# Interface mutations in a minibinder against a RelE/ParE family toxin

The starting design was a 74-residue minibinder that laid its N-terminal loop along a strand of the target, a type II toxin-antitoxin system RelE/ParE family toxin, and set helices 1 and 3 against the target's helices.

Target sequence: MEFYSVLLKPSVEKDFRGLPKAILSRVFSAIENLGEEPFPSKAAKLEGMDRTFRIRIGDYRIIYEVEKTKKVITILYVRHRREVYRRF

Starting sequence: QKKSREFFFEDGKGAIEDGKKFLTSIAEMLAEGDDKKQKKQAKELLKKIEKAEKNGWTEEDVNKFWNDLSKILQ

The predicted pose of the binder on its target:
Amino acid sequence: MEFYSVLLKPSVEKDFRGLPKAILSRVFSAIENLGEEPFPSKAAKLEGMDRTFRIRIGDYRIIYEVEKTKKVITILYVRHRREVYRRF
Amino acid sequence: QKKSREFFFEDGKGAIEDGKKFLTSIAEMLAEGDDKKQKKQAKELLKKIEKAEKNGWTEEDVNKFWNDLSKILQ
């Protein structure tokens, strides 16, 4: 079993502060689980992006990148589903 | 000893400073919230964070406090 290191961009702090409390709990759990399972069945690759994925948590999305060679996951942001769409 | 996932903030430089900001901010948010148990646990975590601040944070502190937060949220 291979564990990935999980990095968070500094800007993720602001995203976390804006989350409803129930969503925050689920986001924490989902991020921890990515270290064991970088490609969970719930994850979807983002259109037009290389190695960038999303996970749905209610109306929010965790957006992350996977670098398989270094076994690193980088959490890019956690945003409301409509904000993710506007960013791409 | 048990294996733990490593949580880092950015690519090493400033990792402790970024981790400090994140962990403190979330703990403060929980300490001001409505859940009585989470508030108590978050205030206890903030005391640990304050001690680490006085002693100088380590990367081990960042991972330890992440795990503490995770338990509070469970």
């Amino acid at each position: 079993m291979e564990f990935y290191s999980v990095l968070l961009k500094p800007s993720v702090e602001k995203d976390f502060r804006g989350l409803p409390k129930a969503i925050l709990s689920r986001v924490f759990s989902a991020i921890e689980n990515l270290g064991e399972e970088p490609f969970p069945s719930k994850a979807a690759k983002l259109e037009g992006m290389d190695r960038t994925f999303r996970i749905r948590i209610g109306d929010y999305r965790i957006i992350y990148e996977v670098e398989k060679t270094k076994k690193v996951i980088t959490i890019l942001y956690v945003r409301h589903r409509r904000e993710v769409y506007r960013r791409f | 000893q048990k294996k733990s996932r490593e949580f880092f903030f950015e690519d090493g430089k400033g990792a402790i400073e970024d981790g400090k900001k994140f962990l403190t901010s979330i703990a403060e948010m929980l300490a001001e919230g409505d859940d009585k148990k989470q508030k108590k646990q978050a205030k206890e975590l903030l005391k640990k964070i304050e001690k680490a601040e006085k002693n100088g944070w380590t990367e081990e502190d960042v991972n330890k406090f992440w795990n503490d937060l995770s338990k509070i949220l469970q």

In the loop, binder E6, F8 and E10 made backbone hydrogen bonds with target V6 and L8. Binder F22, I26, W66, L69 and L73 covered a hydrophobic surface formed by target L8, F16, L24, F28 and I31. All structures and binding outcomes described here were predicted computationally, and none was measured.

## The helical face and the strand edge

The S25D mutant, carrying S25->D, was expected to be a weaker binder than the starting design. The serine had hydrogen-bonded to target E13 and R17, and the mutant could not be placed reliably. Aspartate lacks the hydroxyl donor and would probably be repelled by target E13.

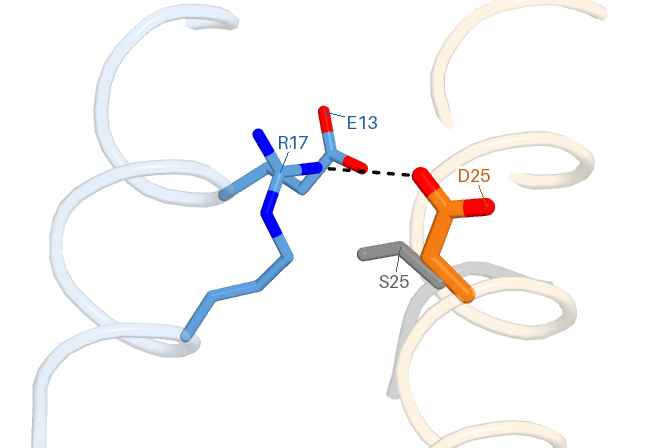
Binder S25->D, with the old side chain in gray, the new one in orange, and target E13 and R17 in blue. Here and below, any dashes link polar atoms that lie close in one sampled model; the text follows the consensus of the predictions, so the two can differ.

Combining E6->D, F22->R and L73->Q gave a far weaker predicted binder, with no dependable placement. Binder F22 had rested against target L8, E13, F16 and F28, and binder L73 against target L24, S25 and F28. Polar replacements probably suited this largely hydrophobic surface poorly, although their effects were not separated.

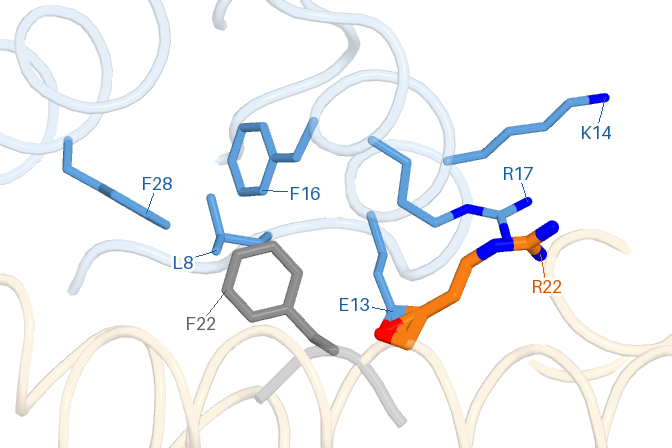
Binder F22->R with target L8, E13, F16 and F28.

With I26->F, the design was expected to be a far weaker binder. The isoleucine had contacted target F16, whereas the mutant's position was uncertain. Both side chains are hydrophobic, so the ring's size or shape was the likelier problem.

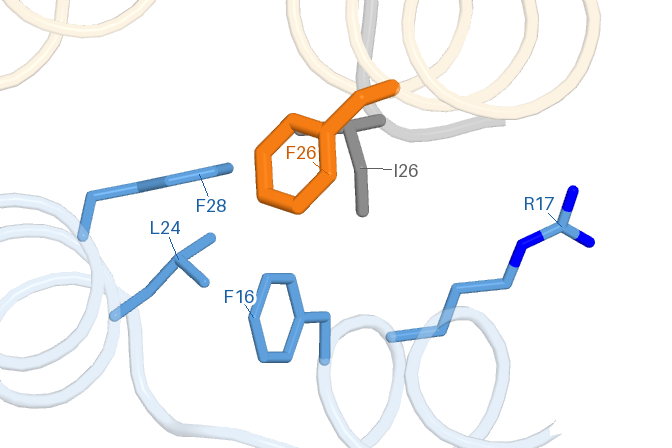
Binder I26->F with target F16, R17, L24 and F28.

A weaker binder was predicted for F9->L. The phenylalanine had lain against target L8, but leucine kept no consistent target contact, suggesting that it was too small to bridge the gap.

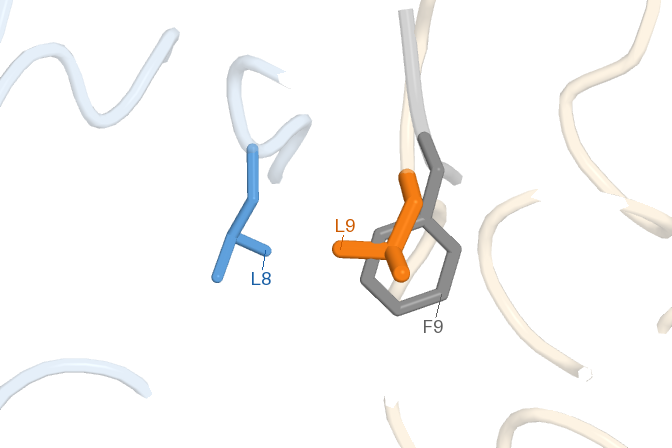
Binder F9->L beside target L8.

F22->Y was expected to make a far weaker binder, and no reliable complex emerged. Tyrosine adds only a hydroxyl, so the site around target L8, F16 and F28 apparently lacked either room or a hydrogen-bonding partner for it.

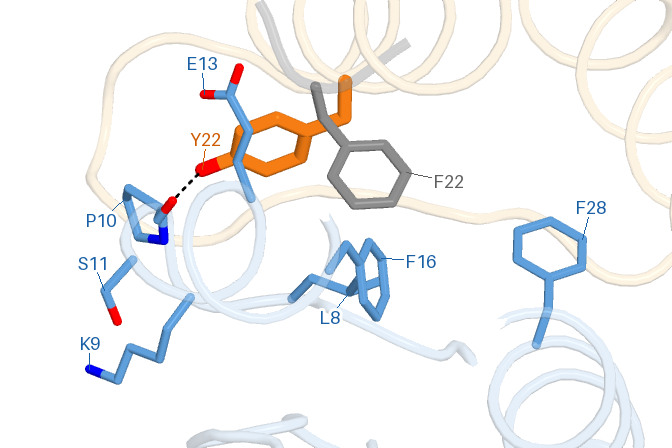
Binder F22->Y with target L8, E13, F16 and F28.

## The N-terminal loop and its surroundings

F7->I was expected to make a stronger binder, and this mutant replaced the starting design as the running best. Phenylalanine had touched target V6 and E32, while isoleucine kept only the former contact. Binder R5 gained a salt bridge with target E32, perhaps because the smaller side chain left that glutamate more accessible.

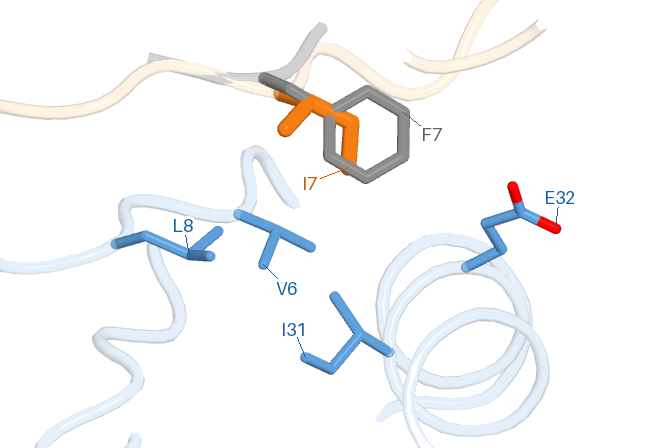
Binder F7->I with target V6, L8, I31 and E32.

Predicted binding was about the same after E6->K, which was not retained at this stage. Both residues hydrogen-bonded to target V6 through the backbone, which may explain why charge reversal was tolerated. Binder F22 gained contact with target V12 without evident benefit.

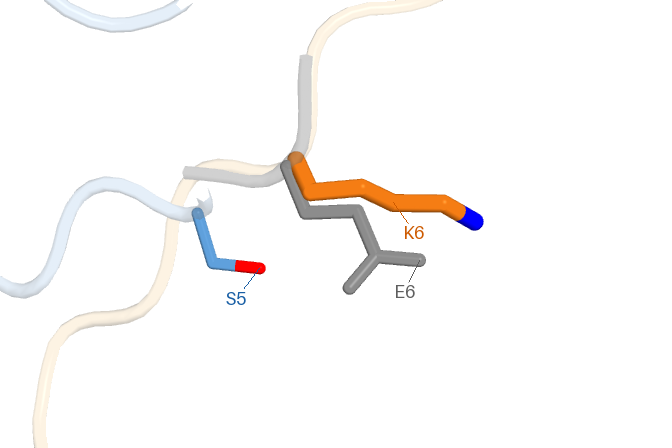
Binder E6->K beside target S5.

Together, R5->V, E6->K and D18->N yielded a stronger predicted binder and became the running best. Binder position 5 exchanged its salt bridge with target E32 for contacts with target F3 and G35, where a compact nonpolar group may fit well. Binder K6 kept its backbone bond, and N18 only grazed target P10, which aspartate had contacted more fully. Elsewhere, binder F22 reached target V12 and binder S70 reached target F28. No single mutation could be credited.

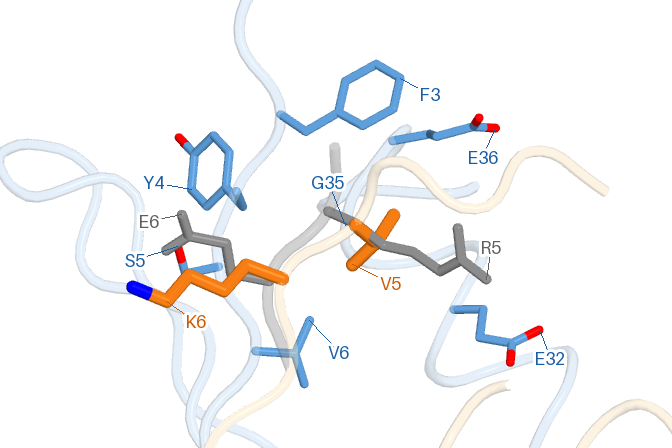
Binder R5->V and E6->K with target F3, V6, E32 and G35.

The mutant carrying V5->R, N18->D and K71->N was expected to be a weaker binder. Arginine formed salt bridges with target E32 and E36, but the valine's contacts disappeared, as did those just gained by binder F22 and S70. Binder position 18 stayed marginal and position 71 had no persistent contact, hinting that nonpolar contact at position 5 was worth more than charge pairing.

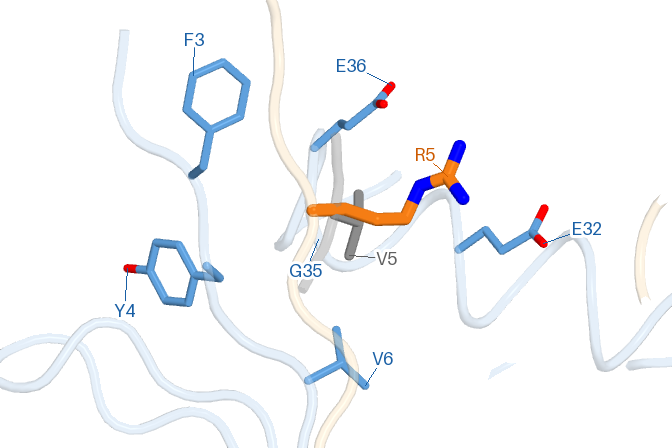
Binder V5->R with target F3, E32, G35 and E36.

## The loop and the far end of helix 1

F8->S, E10->W and M29->Y left expected binding essentially unchanged and were not carried forward. Serine preserved the backbone bonds but lost the phenylalanine's contacts with target S5, V6 and L7. Tryptophan lay against target L7, K9 and P10. Tyrosine extended beyond target R17 to K21 and L24, and hydrogen-bonded to the backbone of target R17 and L19. Gains and losses may have cancelled.

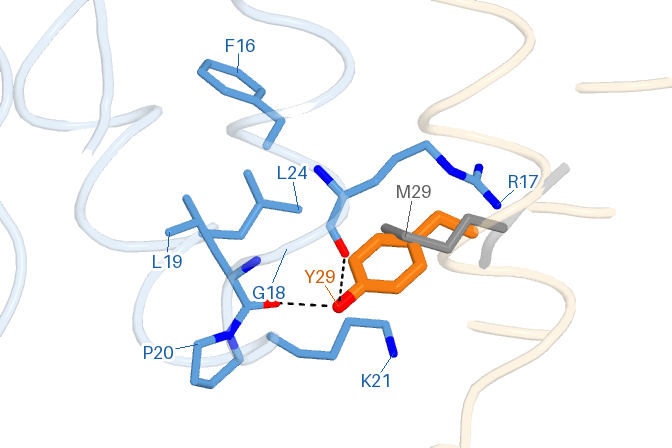
Binder M29->Y with target R17, L19, K21 and L24.

The S4->N mutant was predicted to bind about as well as the running best, which stayed in place. Asparagine met target F3 more fully than serine had, and binder I26 recovered a lapsed contact with target F16, but neither change appeared to matter much.

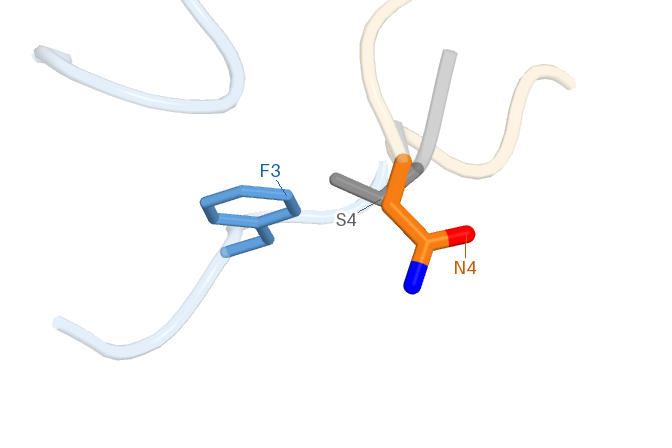
Binder S4->N beside target F3.

A stronger binder was expected from K3->L, E10->Q and M29->F, which became the running best. Leucine engaged target F3, where lysine had made no lasting contact, and glutamine only brushed target L7. Phenylalanine kept the methionine's contact with target R17 and added target K21 and L24. Binder F8 also reached target V72, and binder I26 met target F16. Broader nonpolar coverage was a plausible cause, though the mutations were not tested singly.

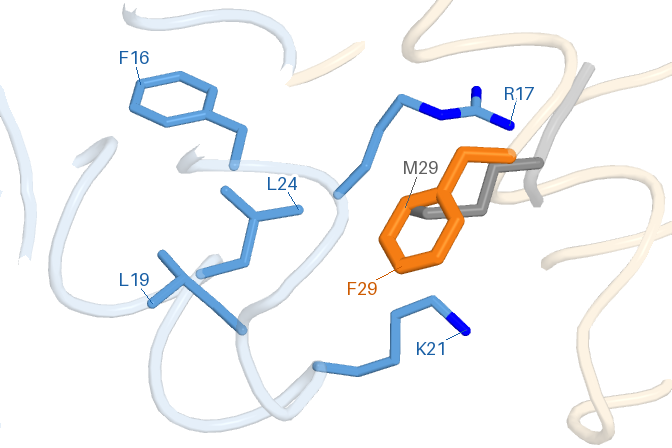
Binder M29->F with target R17, K21 and L24.

With G12->E, F29->M and S70->K, the prediction was for a weaker binder. Methionine touched only target R17, and the contacts of binder F8 with target V72 and binder I26 with target F16 were lost. The new lysine's salt bridge with target E32 apparently did not compensate, while binder position 12 remained outside the interface.

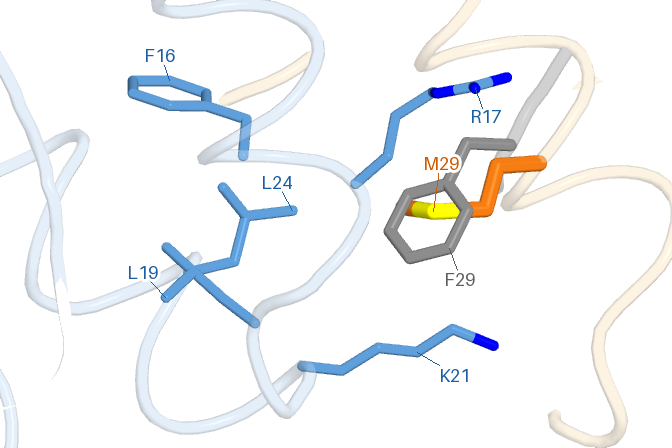
Binder F29->M with target R17, K21 and L24.

V5->H, F29->Q and L30->E were expected to produce a far weaker binder, and the mutant had no trustworthy placement. The valine had contacted target G35, the phenylalanine target R17, K21 and L24, and the leucine target K21. Polar replacements probably disrupted nonpolar contact at both ends of the interface, despite the nearby positive charges available to glutamate.

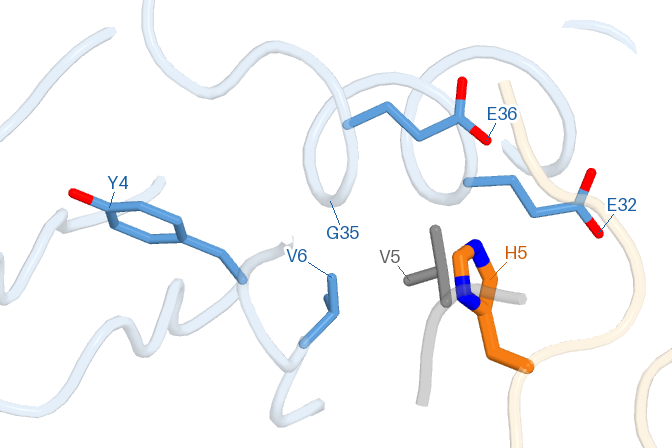
Binder V5->H, with the mutant overlaid on the earlier design's pose, near target V6, E32, G35 and E36.

## The helices and the interface periphery

The combination of V5->K, S25->D and S70->V was predicted to be a far weaker binder. Lysine lost the contact with target G35. Aspartate gave up the serine's hydrogen bonds to target E13 and R17 and put its negative charge close to that glutamate, consistent with the repulsion inferred for S25->D alone. Binder V70 still touched target F28, but neither it nor binder W66 hydrogen-bonded to target E32.

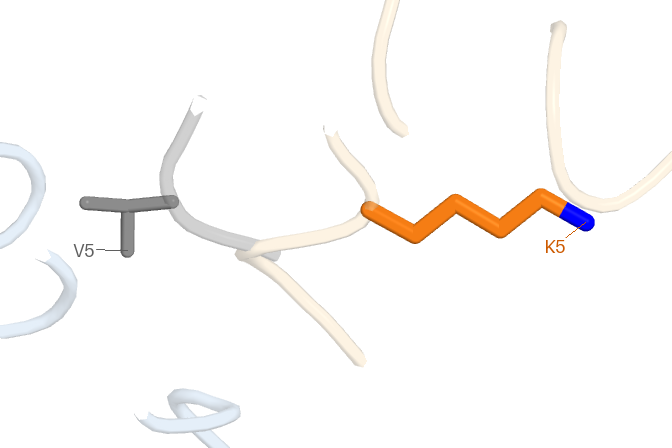
Binder V5->K, with the old binder overlaid on the new pose and no target residue near enough to draw.

W57->M made no appreciable difference to expected binding and was not kept. Neither side chain at this loop position made sustained contact with the target.

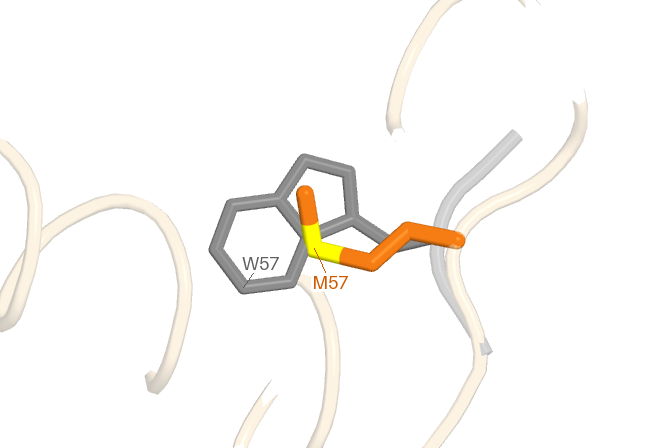
Binder W57->M, with no target residue near enough to draw.

A binder of similar strength was predicted for K51->E, so the running best stood. This helix 2 position lay outside the interface before and after, which probably made its charge unimportant.

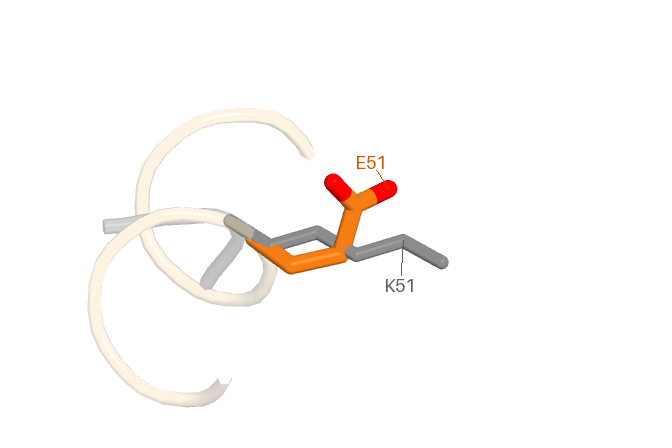
Binder K51->E, with no target residue within drawing range.

The V5->A, F29->L and Q74->L mutant was expected to be a weaker binder. Alanine still met target G35, and binder position 74 still only skimmed target S25. Binder L29 retained target R17 but lost target K21 and L24, suggesting that leucine could not match the ring's reach. Binder L3, F8 and F22 also lost contact with target F3, V72 and V12, respectively, so the cause could not be assigned to one site.

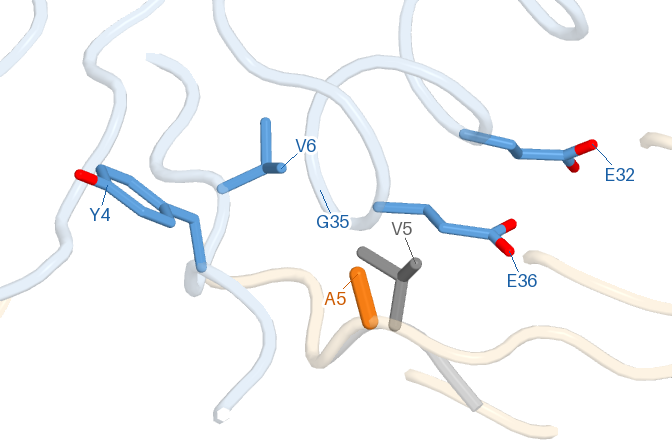
Binder V5->A with target V6, E32, G35 and E36.

For I7->H, F22->I and S25->V, a far weaker binder was predicted, with no reliable placement. Binder I7 had contacted target V6, binder F22 had covered target L8, V12, E13 and F16, and binder S25 had bonded to target E13 and R17. Added polarity at position 7, loss of the ring and loss of the hydroxyl could each have contributed.

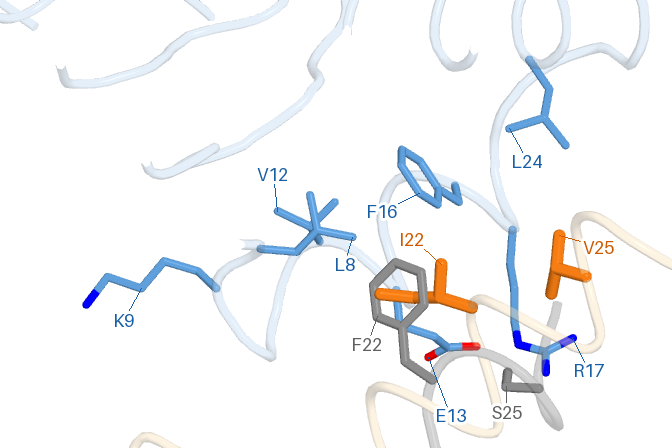
Binder F22->I and S25->V with target L8, V12, E13, F16 and R17.

## The whole interface

The best design overall carried K3->L, R5->V, E6->K, F7->I, E10->Q, D18->N and M29->F. It was expected to be a far stronger binder than the starting design, and its interface was modelled with confidence.

Final sequence: QKLSVKIFFQDGKGAIENGKKFLTSIAEFLAEGDDKKQKKQAKELLKKIEKAEKNGWTEEDVNKFWNDLSKILQ

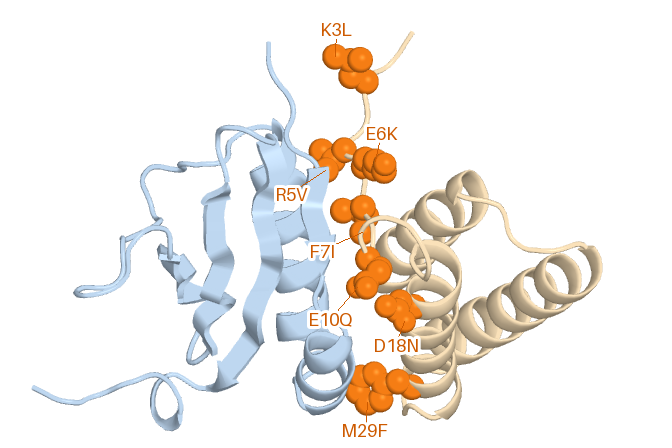
The final complex, with the target in pale blue, the binder in pale orange, and side chains that differ from the start as orange spheres.

The predictions favored a binder loop that paired its backbone, at positions 6 and 8, with target V6 and L8. Alongside it, isoleucine was preferred to phenylalanine at binder position 7, and phenylalanine to leucine at position 9. Nonpolar binder L3 and V5, facing target F3 and G35, were supported only by combined mutations.

On helix 1, the predictions favored phenylalanine at position 22, a small hydrogen-bond donor at 25 and isoleucine at 26. Combined mutations also pointed to an aromatic ring at 29 that reached target K21 and L24. On helix 3, binder W66, L69 and L73 covered the surface around target F28, while binder W66 and S70 hydrogen-bonded to target E32, though none was varied alone.

The changes to avoid, on these predictions, were a larger side chain at binder position 22 or 26, a negative charge beside target E13, and polar replacements across the hydrophobic helical face. Mutants that gained salt bridges while surrendering nonpolar contacts were expected to be weaker binders.